# Fitting an antibody to a T9SS sorting domain

The surface this antibody covers is mostly β-strand, with a patch of hydrophobic side chains and several lysines. It belongs to a T9SS type A sorting domain-containing protein from Bacteroides cellulosilyticus. All structures and binding effects here are computed, and none is measured in a laboratory.

Target: MYRSIDINKEGNIKIKYELKQNNDISLLLYDLEGRQLFAKSAVSQLSGHYHETIQIEKQSRGKYLLIIIVGDKKYVEKIVKF

Starting antibody Fv: VH: QVQLQQSGAELVKPGASVKLSCKASGYTFTRFLIYWVKQRPGQGLEWIGEIYPGNGNTNFNEKFKSKATLTVDKSSSTAYMQLSSLTSEDSAVYYCTREFVQDYWGQGTLVTVSA VL: DIQMTQSPASLSVSVGETVTITCRASENVYDMLAWYQQKQGKSPQLLVYAADLLGDGVPSRFSGSGSGTQYSLKINSLQSEDFGSYYCQHSSMTPLTFGGGTKLEIK

Predicted structure:
């Protein structure tokens, strides 16, 4: 799956991705202590290009894990907040 | 304390099905993926597939896609794996595991497929 | 699928020695790499996650390192309770896969 994940100057996660066909999308964000900070669960989406923002400006500097579930695939991304 | 308690050993005949359970406690069941692992005697570990209890979504290793079915019961904080059309190749210990950040493992369930 | 090649397959060492076990991924796993210890008859137990973070209660003689496609588990000053099997696992994307394992025996 094409995707691009970045963290902006405000400390928010920007996620860009393309769906080549209609699919269900889940986005889950965790800190390394296991606290779930964000959940978007099984949202049906048409094919196309998407931009998502997860607000973490109030969270500590450090590492986070983003889980992206697209249909029958899961991707895990490590995110560093400076 | 995070704990995964698995159901007891199973002795089953070829061609039958078996349903294994994994009861979670010590954390919010719907917030963490649970995955299942197979280990045949004297062999390594194979990832079977996973389920997100928050919405019931599953992902499978292609090798196990027609063999295993994963479900959850949110009210009892229990995950299930059903294995179908059993053969001697399915004789193994099966583990459930809570994913992220630190994986926690159940104690394992021995399945023996015997004529 | 990402294949994990773990080496060595077995190792015989004395108490007090330093051991390094390696794991090579067929493609980048982006530090989503864990190490497990398994004693005979027991479930695997987490040692290291996210390449270099120790699990709760894991002795500091264990350490993980690496990036990209190459990762290592190091055991300093080996203790008698450290023998058993060791597995790496990536979790970068589905399917998750394990290394073939390293059997660590006391010489």
């Amino acid at each position: 799956m094409y995707r691009s994940i970045d963290i902006n100057k405000e400390g928010n996660i920007k996620i860009k991705y393309e769906l080549k066909q209609n699919n269900d999308i889940s986005l889950l964000l965790y800190d390394l202590e296991g606290r779930q900070l964000f959940a978007k669960s099984a949202v049906s989406q048409l094919s196309g290009h998407y931009h998502e923002t997860i607000q973490i400006e109030k969270q500590s500097r450090g590492k986070y894990l983003l889980i992206i579930i697209v249909g029958d695939k899961k991707y895990v991304e490590k995110i560093v907040k400076f | 304390q995070v704990q995964l308690q698995q159901s007891g050993a199973e002795l089953v005949k070829p061609g039958a099905s078996v349903k294994l359970s994994c009861k979670a406690s010590g954390y919010t069941f719907t917030r963490f993926l649970i995955y299942w692992v197979k280990q045949r005697p004297g062999q390594g570990l194979e990832w079977i597939g996973e389920i997100y209890p928050g919405n019931g979504n599953t992902n499978f290793n292609e090798k196990f896609k027609s063999k295993a079915t994963l479900t959850v019961d949110k009210s009892s904080s229990t995950a299930y794996m059903q294995l179908s059309s059993l053969t001697s190749e399915d004789s193994a210990v099966y583990y459930c595991t809570r994913e992220f950040v630190q994986d926690y493992w159940g104690q394992g369930t021995l399945v023996t497929v015997s004529a | 699928d990402i294949q994990m090649t773990q080496s060595p397959a077995s190792l015989s060492v004395s108490v007090g020695e330093t051991v390094t076990i390696t794991c090579r991924a067929s493609e980048n796993v982006y530090d989503m790499l864990a190490w497990y210890q398994q004693k005979q008859g027991k479930s695997p137990q987490l040692l290291v996650y996210a390449a270099d973070l120790l699990g709760d209660g894991v002795p500091s003689r264990f350490s993980g390192s690496g990036s990209g496609t190459q990762y290592s588990l190091k055991i300093n000053s080996l203790q008698s309770e450290d023998f058993g099997s060791y597995y790496c696992q990536h979790s970068s994307m589905t399917p998750l896969t394990f290394g073939g394992g390293t059997k660590l025996e006391i010489k």

Antibody residues are marked VH or VL, and unmarked residues belong to the target. Numbering is sequential along each chain. Each mutant is built from and compared with the working design, the best so far.

## 1. VH p.Leu33Val and VL p.Ser92Asp

Q: Is this mutant predicted to bind less well than the starting design?

A: Yes, much less well. At the start, VH Leu33 rests against Ile67, and VL Ser92 makes a backbone-to-backbone hydrogen bond with Val76. The mutant cannot be placed reliably on the target, so contacts cannot show which substitution is responsible.

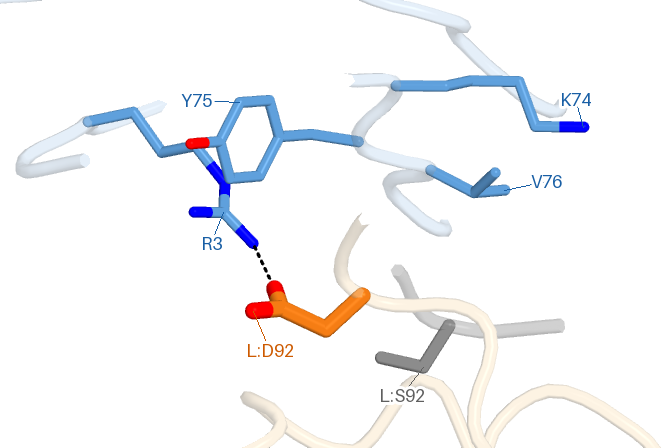
VL p.Ser92Asp, with the old side chain in gray, the new in orange, and target Arg3, Lys74, Tyr75 and Val76 in blue. Here and below, any dashes link polar atoms that lie close in one sampled model; the text counts only contacts that most of the models share.

## 2. VH p.Arg31Asn and VL p.Met93Arg

Q: Does predicted binding get worse or better with this pair?

A: Better, most likely, and both enter the working design. VH Asn31 keeps the backbone hydrogen bond to Tyr30 and the contact with Gln36, while VL Arg93 lies against Tyr75 as methionine does. Elsewhere, the VL Ala50 backbone gains a hydrogen bond to Lys78, though VH Leu33 leaves Ile67. These contacts do not clearly explain the gain.

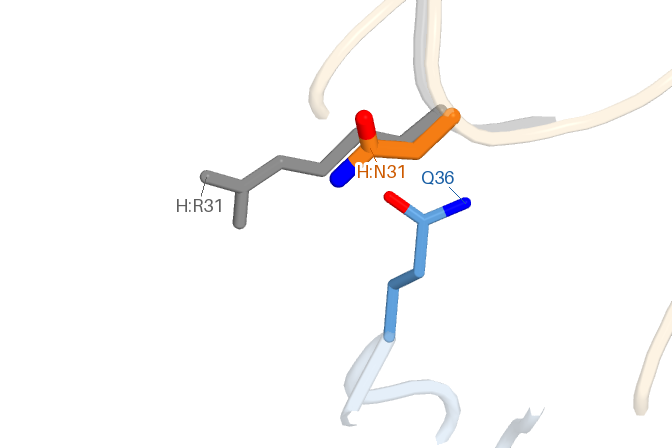
VH p.Arg31Asn beside target Gln36.

## 3. VH p.Phe32Val, VL p.Ser92Leu and VL p.Thr94Ser

Q: Evaluate this trio: better binder, worse binder, or equivalent?

A: A far worse binder, by prediction. In the working design, VH Phe32 covers Tyr30 and Gly34, while VL Ser92 and VL Thr94 pair with the backbone of Val76 and Lys74. Disturbing either region could be costly, but the mutant has no dependable bound structure to check.

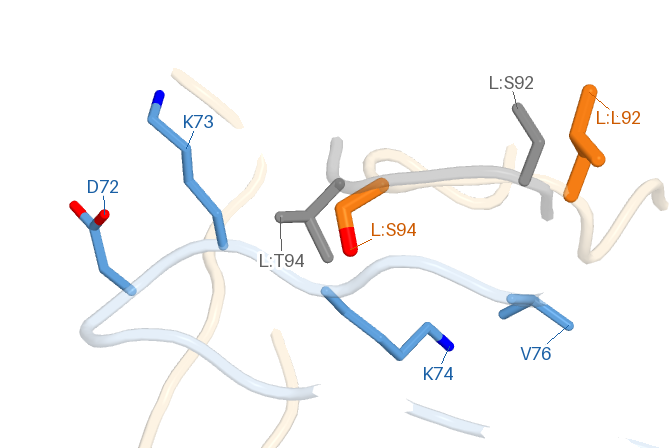
VL p.Ser92Leu and VL p.Thr94Ser with target Asp72, Lys73, Lys74 and Val76.

## 4. VH p.Phe100Trp, VL p.Leu53Val and VL p.Arg93Glu

Q: Is this mutant expected to bind less well than the working design?

A: Yes, by a wide margin. Beforehand, VH Phe100 touches Ile67, VL Leu53 touches Leu32, and VL Arg93 touches Tyr75. Afterward, the antibody's placement is uncertain, and the effects of a bigger ring, a shorter side chain and a reversed charge cannot be separated.

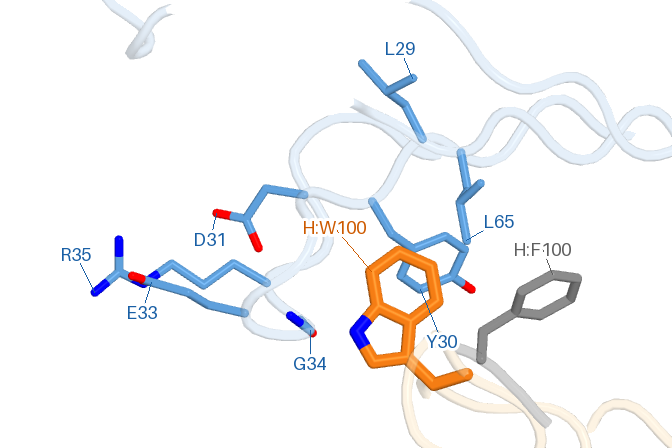
VH p.Phe100Trp, laid onto the earlier design's pose, near target Tyr30, Asp31, Gly34 and Leu65.

## 5. VL p.Tyr30Glu

Q: Can you tell whether modelled binding gets worse or better?

A: Much better, most likely, and the substitution is kept. The tyrosine in CDR-L1 only grazes Arg3, whereas glutamate forms a salt bridge with it and lies against Tyr75. Giving that positive charge a partner probably drives the gain. Farther away, VH Phe100 picks up Leu28 and Ile69, although VH Glu99 loses its salt bridge with Lys74.

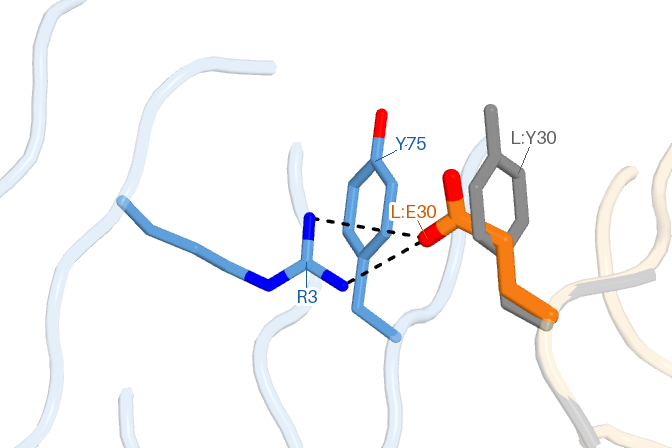
VL p.Tyr30Glu with target Arg3 and Tyr75, the old binder laid onto the new pose.

## 6. VH p.Leu33Phe, VH p.Tyr52Ile and VH p.Asp103Pro

Q: Do these make a better binder, a worse one, or an equivalent?

A: A better predicted binder, and all three carry forward. VH Leu33 hardly reaches Lys74, but the larger phenylalanine presses against both Ile69 and Lys74. The VH Glu99 salt bridge also returns. VH Ile52 gives up the tyrosine's faint contact with Leu28 and Gln36, and VH position 103 has no lasting target contact either way. The ring plausibly helps by filling space, though it is not tested alone.

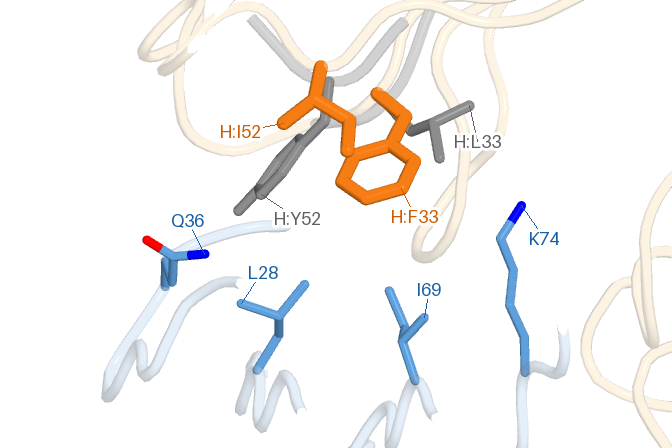
VH p.Leu33Phe and VH p.Tyr52Ile with target Leu28, Gln36, Ile69 and Lys74.

## 7. VL p.Glu30Ile

Q: Does this mutant bind less well in the prediction?

A: Yes, far less well. Isoleucine preserves the contact with Tyr75 but cannot form the salt bridge with Arg3. This suggests that glutamate's value lies mainly in its charge, and that hydrophobic contact is a poor replacement.

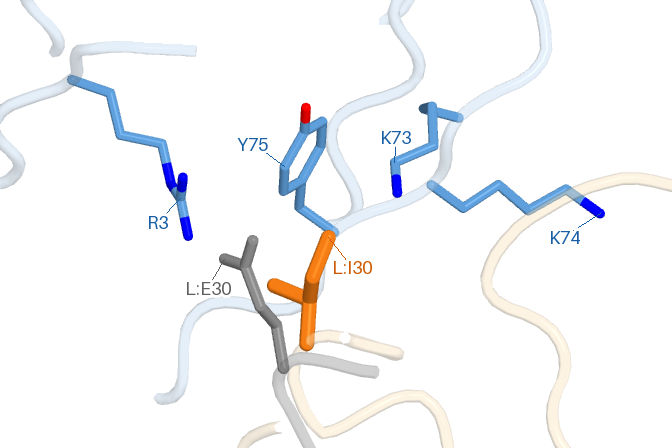
VL p.Glu30Ile with target Arg3, Lys73, Lys74 and Tyr75.

## 8. VL p.Met32Ile

Q: Should we expect binding to get worse or better?

A: Worse, most likely. Both side chains sit against Lys74, Tyr75 and Val76, yet the mutant loses the neighboring salt bridge from VL Asp31 to Lys78, and VH Phe100 leaves Tyr30. Isoleucine branches close to the backbone and may unsettle its surroundings where flexible methionine adapts.

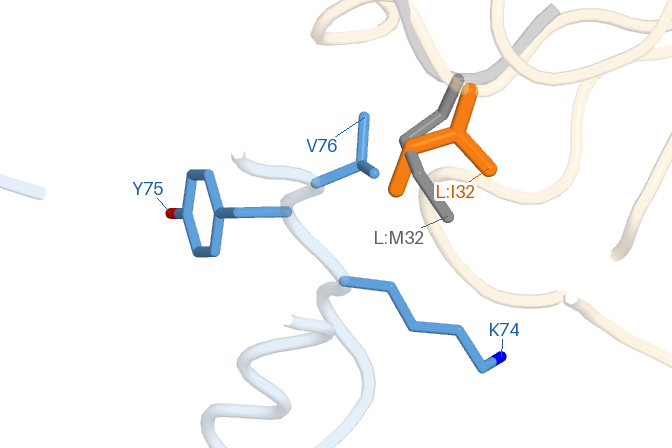
VL p.Met32Ile with target Lys74, Tyr75 and Val76.

## 9. VH p.Asn55Leu, VL p.Glu30Asp and VL p.Asp31Glu

Q: Evaluate this combination: better, worse, or equivalent?

A: Predicted binding is far worse. VH position 55 trades a glancing touch on Ala42 for packing against Leu28, and VL Glu31 reaches Lys63 as well as Lys78. However, VL Asp30 pairs with Lys78, leaving Arg3 and Tyr75, and the antibody shifts. Aspartate may be too short to hold Arg3, though the other substitutions could share the blame.

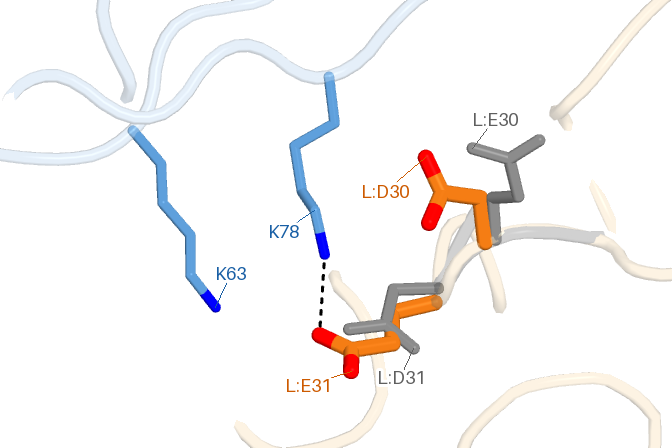
VL p.Glu30Asp and VL p.Asp31Glu with target Lys63 and Lys78, the old binder laid onto the new pose.

## 10. VL p.Ala50Asp

Q: Is this mutant computed to bind less well than the working design?

A: Yes, much less well. Alanine's backbone hydrogen bond to Lys78 gives way to salt bridges with Lys63 and Lys78, while VL Tyr49 comes off Leu65. The new charge pairing may not repay the lost packing and the cost of stripping water from a carboxylate.

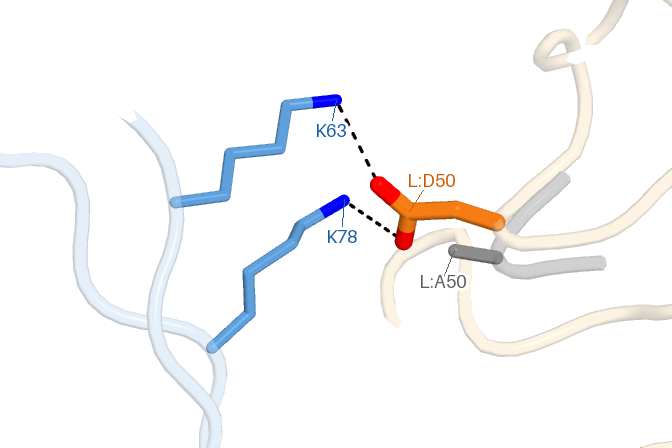
VL p.Ala50Asp with target Lys63 and Lys78, the old binder laid onto the new pose.

## 11. VH p.Phe100Leu

Q: Does predicted binding get worse or better with leucine here?

A: Most likely neither, so phenylalanine stays. Its ring, in CDR-H3, spans Leu28, Tyr30, Ile67 and Lys74, of which leucine retains only Lys74. New contacts from VL Ala50 to Val76 and from VL Arg93 to Asp72 may compensate. A well-connected residue can still be replaceable.

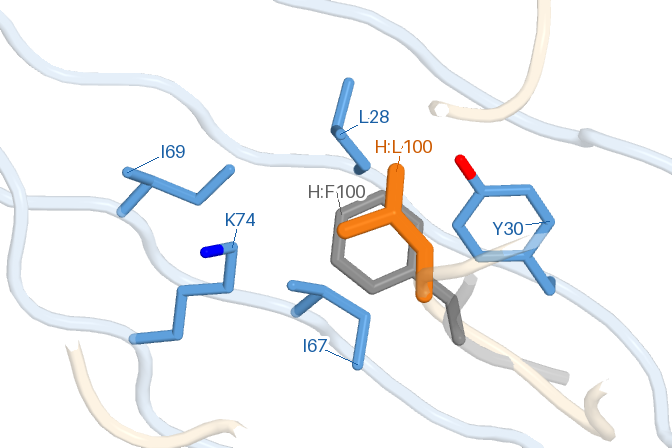
VH p.Phe100Leu with target Leu28, Tyr30, Ile67, Ile69 and Lys74.

## 12. VL p.Ser91Asp

Q: Is this a better binder, a worse binder, or equivalent?

A: Equivalent in the prediction, and serine stays. Serine just brushes Lys74, while aspartate makes a salt bridge with it. That lysine already pairs with VH Glu50 and VH Glu99, so another acid probably has little to add.

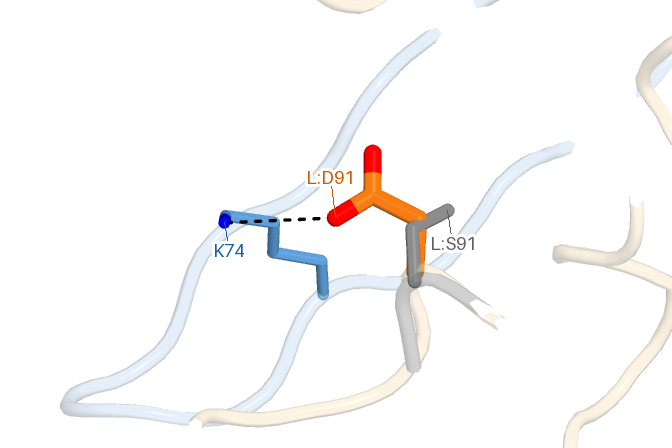
VL p.Ser91Asp beside target Lys74.

## 13. VL p.Glu30Met and VL p.Arg93Tyr

Q: Is this mutant expected to bind less well?

A: Yes, far less well. VL Met30 loses Arg3 and Tyr75 and merely skims Glu77. VL Tyr93 keeps the arginine's contact with Lys73 and adds Tyr75, and the antibody moves on the target. The missing Arg3 salt bridge is again a likely cause, although this pair does not isolate it.

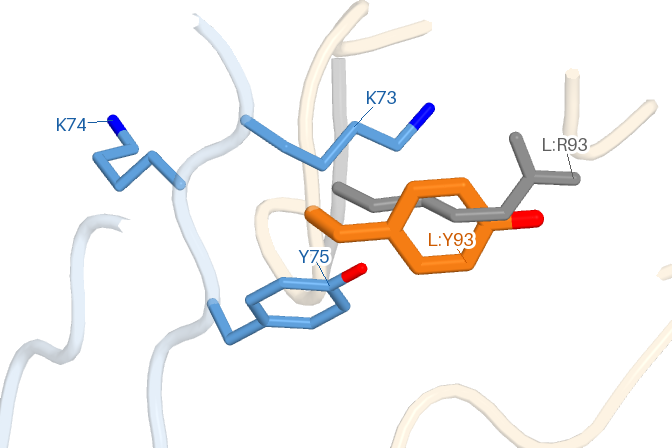
VL p.Arg93Tyr with target Lys73, Lys74 and Tyr75, the old binder laid onto the new pose.

## 14. VH p.Asn31Asp, VL p.Met32Leu and VL p.Arg93Asp

Q: Can you tell whether computed binding gets worse or better?

A: Much worse, most likely. VH Asp31 preserves the contacts with Tyr30 and Gln36. VL Leu32 holds Val76 but lets go of Lys74 and Tyr75, and VL Asp93 scarcely meets Lys73, where arginine packs. VL Thr94 also loses its backbone hydrogen bond, which in the working design now goes to Asp72. A looser grip along this strand may explain the drop.

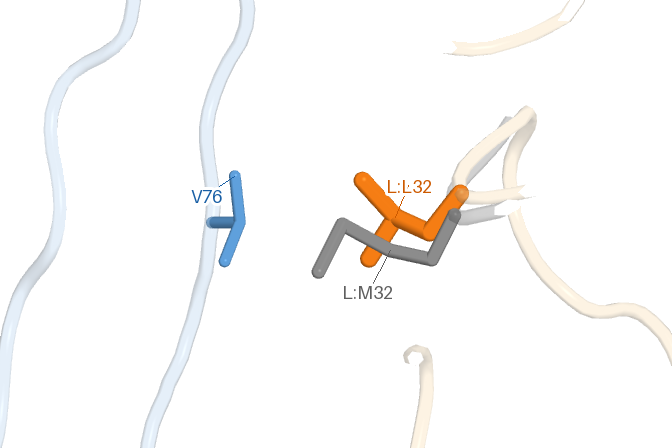
VL p.Met32Leu with target Val76, the old binder laid onto the new pose.

## 15. VH p.Phe32Glu and VL p.Ser92Glu

Q: Evaluate this pair: better binder, worse binder, or equivalent?

A: A far worse predicted binder. VH Glu32 still meets Tyr30 but lacks the ring's contact with Gly34. VL position 92 keeps its backbone pairing, now with Lys74. Putting a charge in place of an aromatic ring may be costly, but these modest contact changes do not fully explain so large a loss.

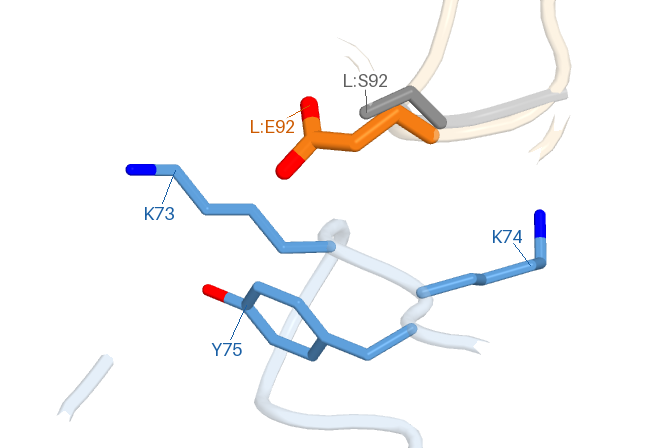
VL p.Ser92Glu with target Lys73, Lys74 and Tyr75.

## What this target wants

The best design is mutant 6, predicted to bind far better than the start. It carries VH p.Arg31Asn, VH p.Leu33Phe, VH p.Tyr52Ile, VH p.Asp103Pro, VL p.Tyr30Glu and VL p.Met93Arg.

Final design: VH: QVQLQQSGAELVKPGASVKLSCKASGYTFTNFFIYWVKQRPGQGLEWIGEIIPGNGNTNFNEKFKSKATLTVDKSSSTAYMQLSSLTSEDSAVYYCTREFVQPYWGQGTLVTVSA VL: DIQMTQSPASLSVSVGETVTITCRASENVEDMLAWYQQKQGKSPQLLVYAADLLGDGVPSRFSGSGSGTQYSLKINSLQSEDFGSYYCQHSSRTPLTFGGGTKLEIK

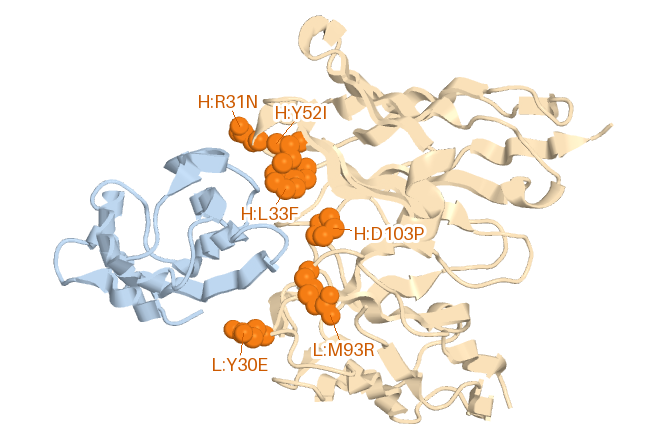
The final complex, with the target in pale blue, the binder in pale orange and side chains that differ from the start as orange spheres.

The predictions most clearly favor glutamate at VL position 30, paired with Arg3. They also favor flexible VL Met32 across Lys74, Tyr75 and Val76, and small VL Ala50 beside Lys78. In the favored structure, VH Glu50 and VH Glu99 pair with Lys74, and VL Asp31 and VL Asp52 with Lys78. VL Ser92 and VL Thr94 hold the target's backbone, while VL Arg93 lies against Lys73.

Hydrophobic side chains supply much of the remaining modelled interface: VH Phe32 on Tyr30 and Gly34, VH Phe33 on Ile69 and Lys74, and VH Val101, VL Tyr49 and VL Leu53 around Leu65. VH position 100 accepts phenylalanine or leucine.

The predictions argue against giving up the Arg3 salt bridge or adding acids simply because lysines are near. Every mutant altering VH Phe32 or VL Ser92 also fares badly, though always alongside other substitutions. An acid seems to pay here when it reaches a positive charge that lacks a partner and leaves the surrounding packing intact.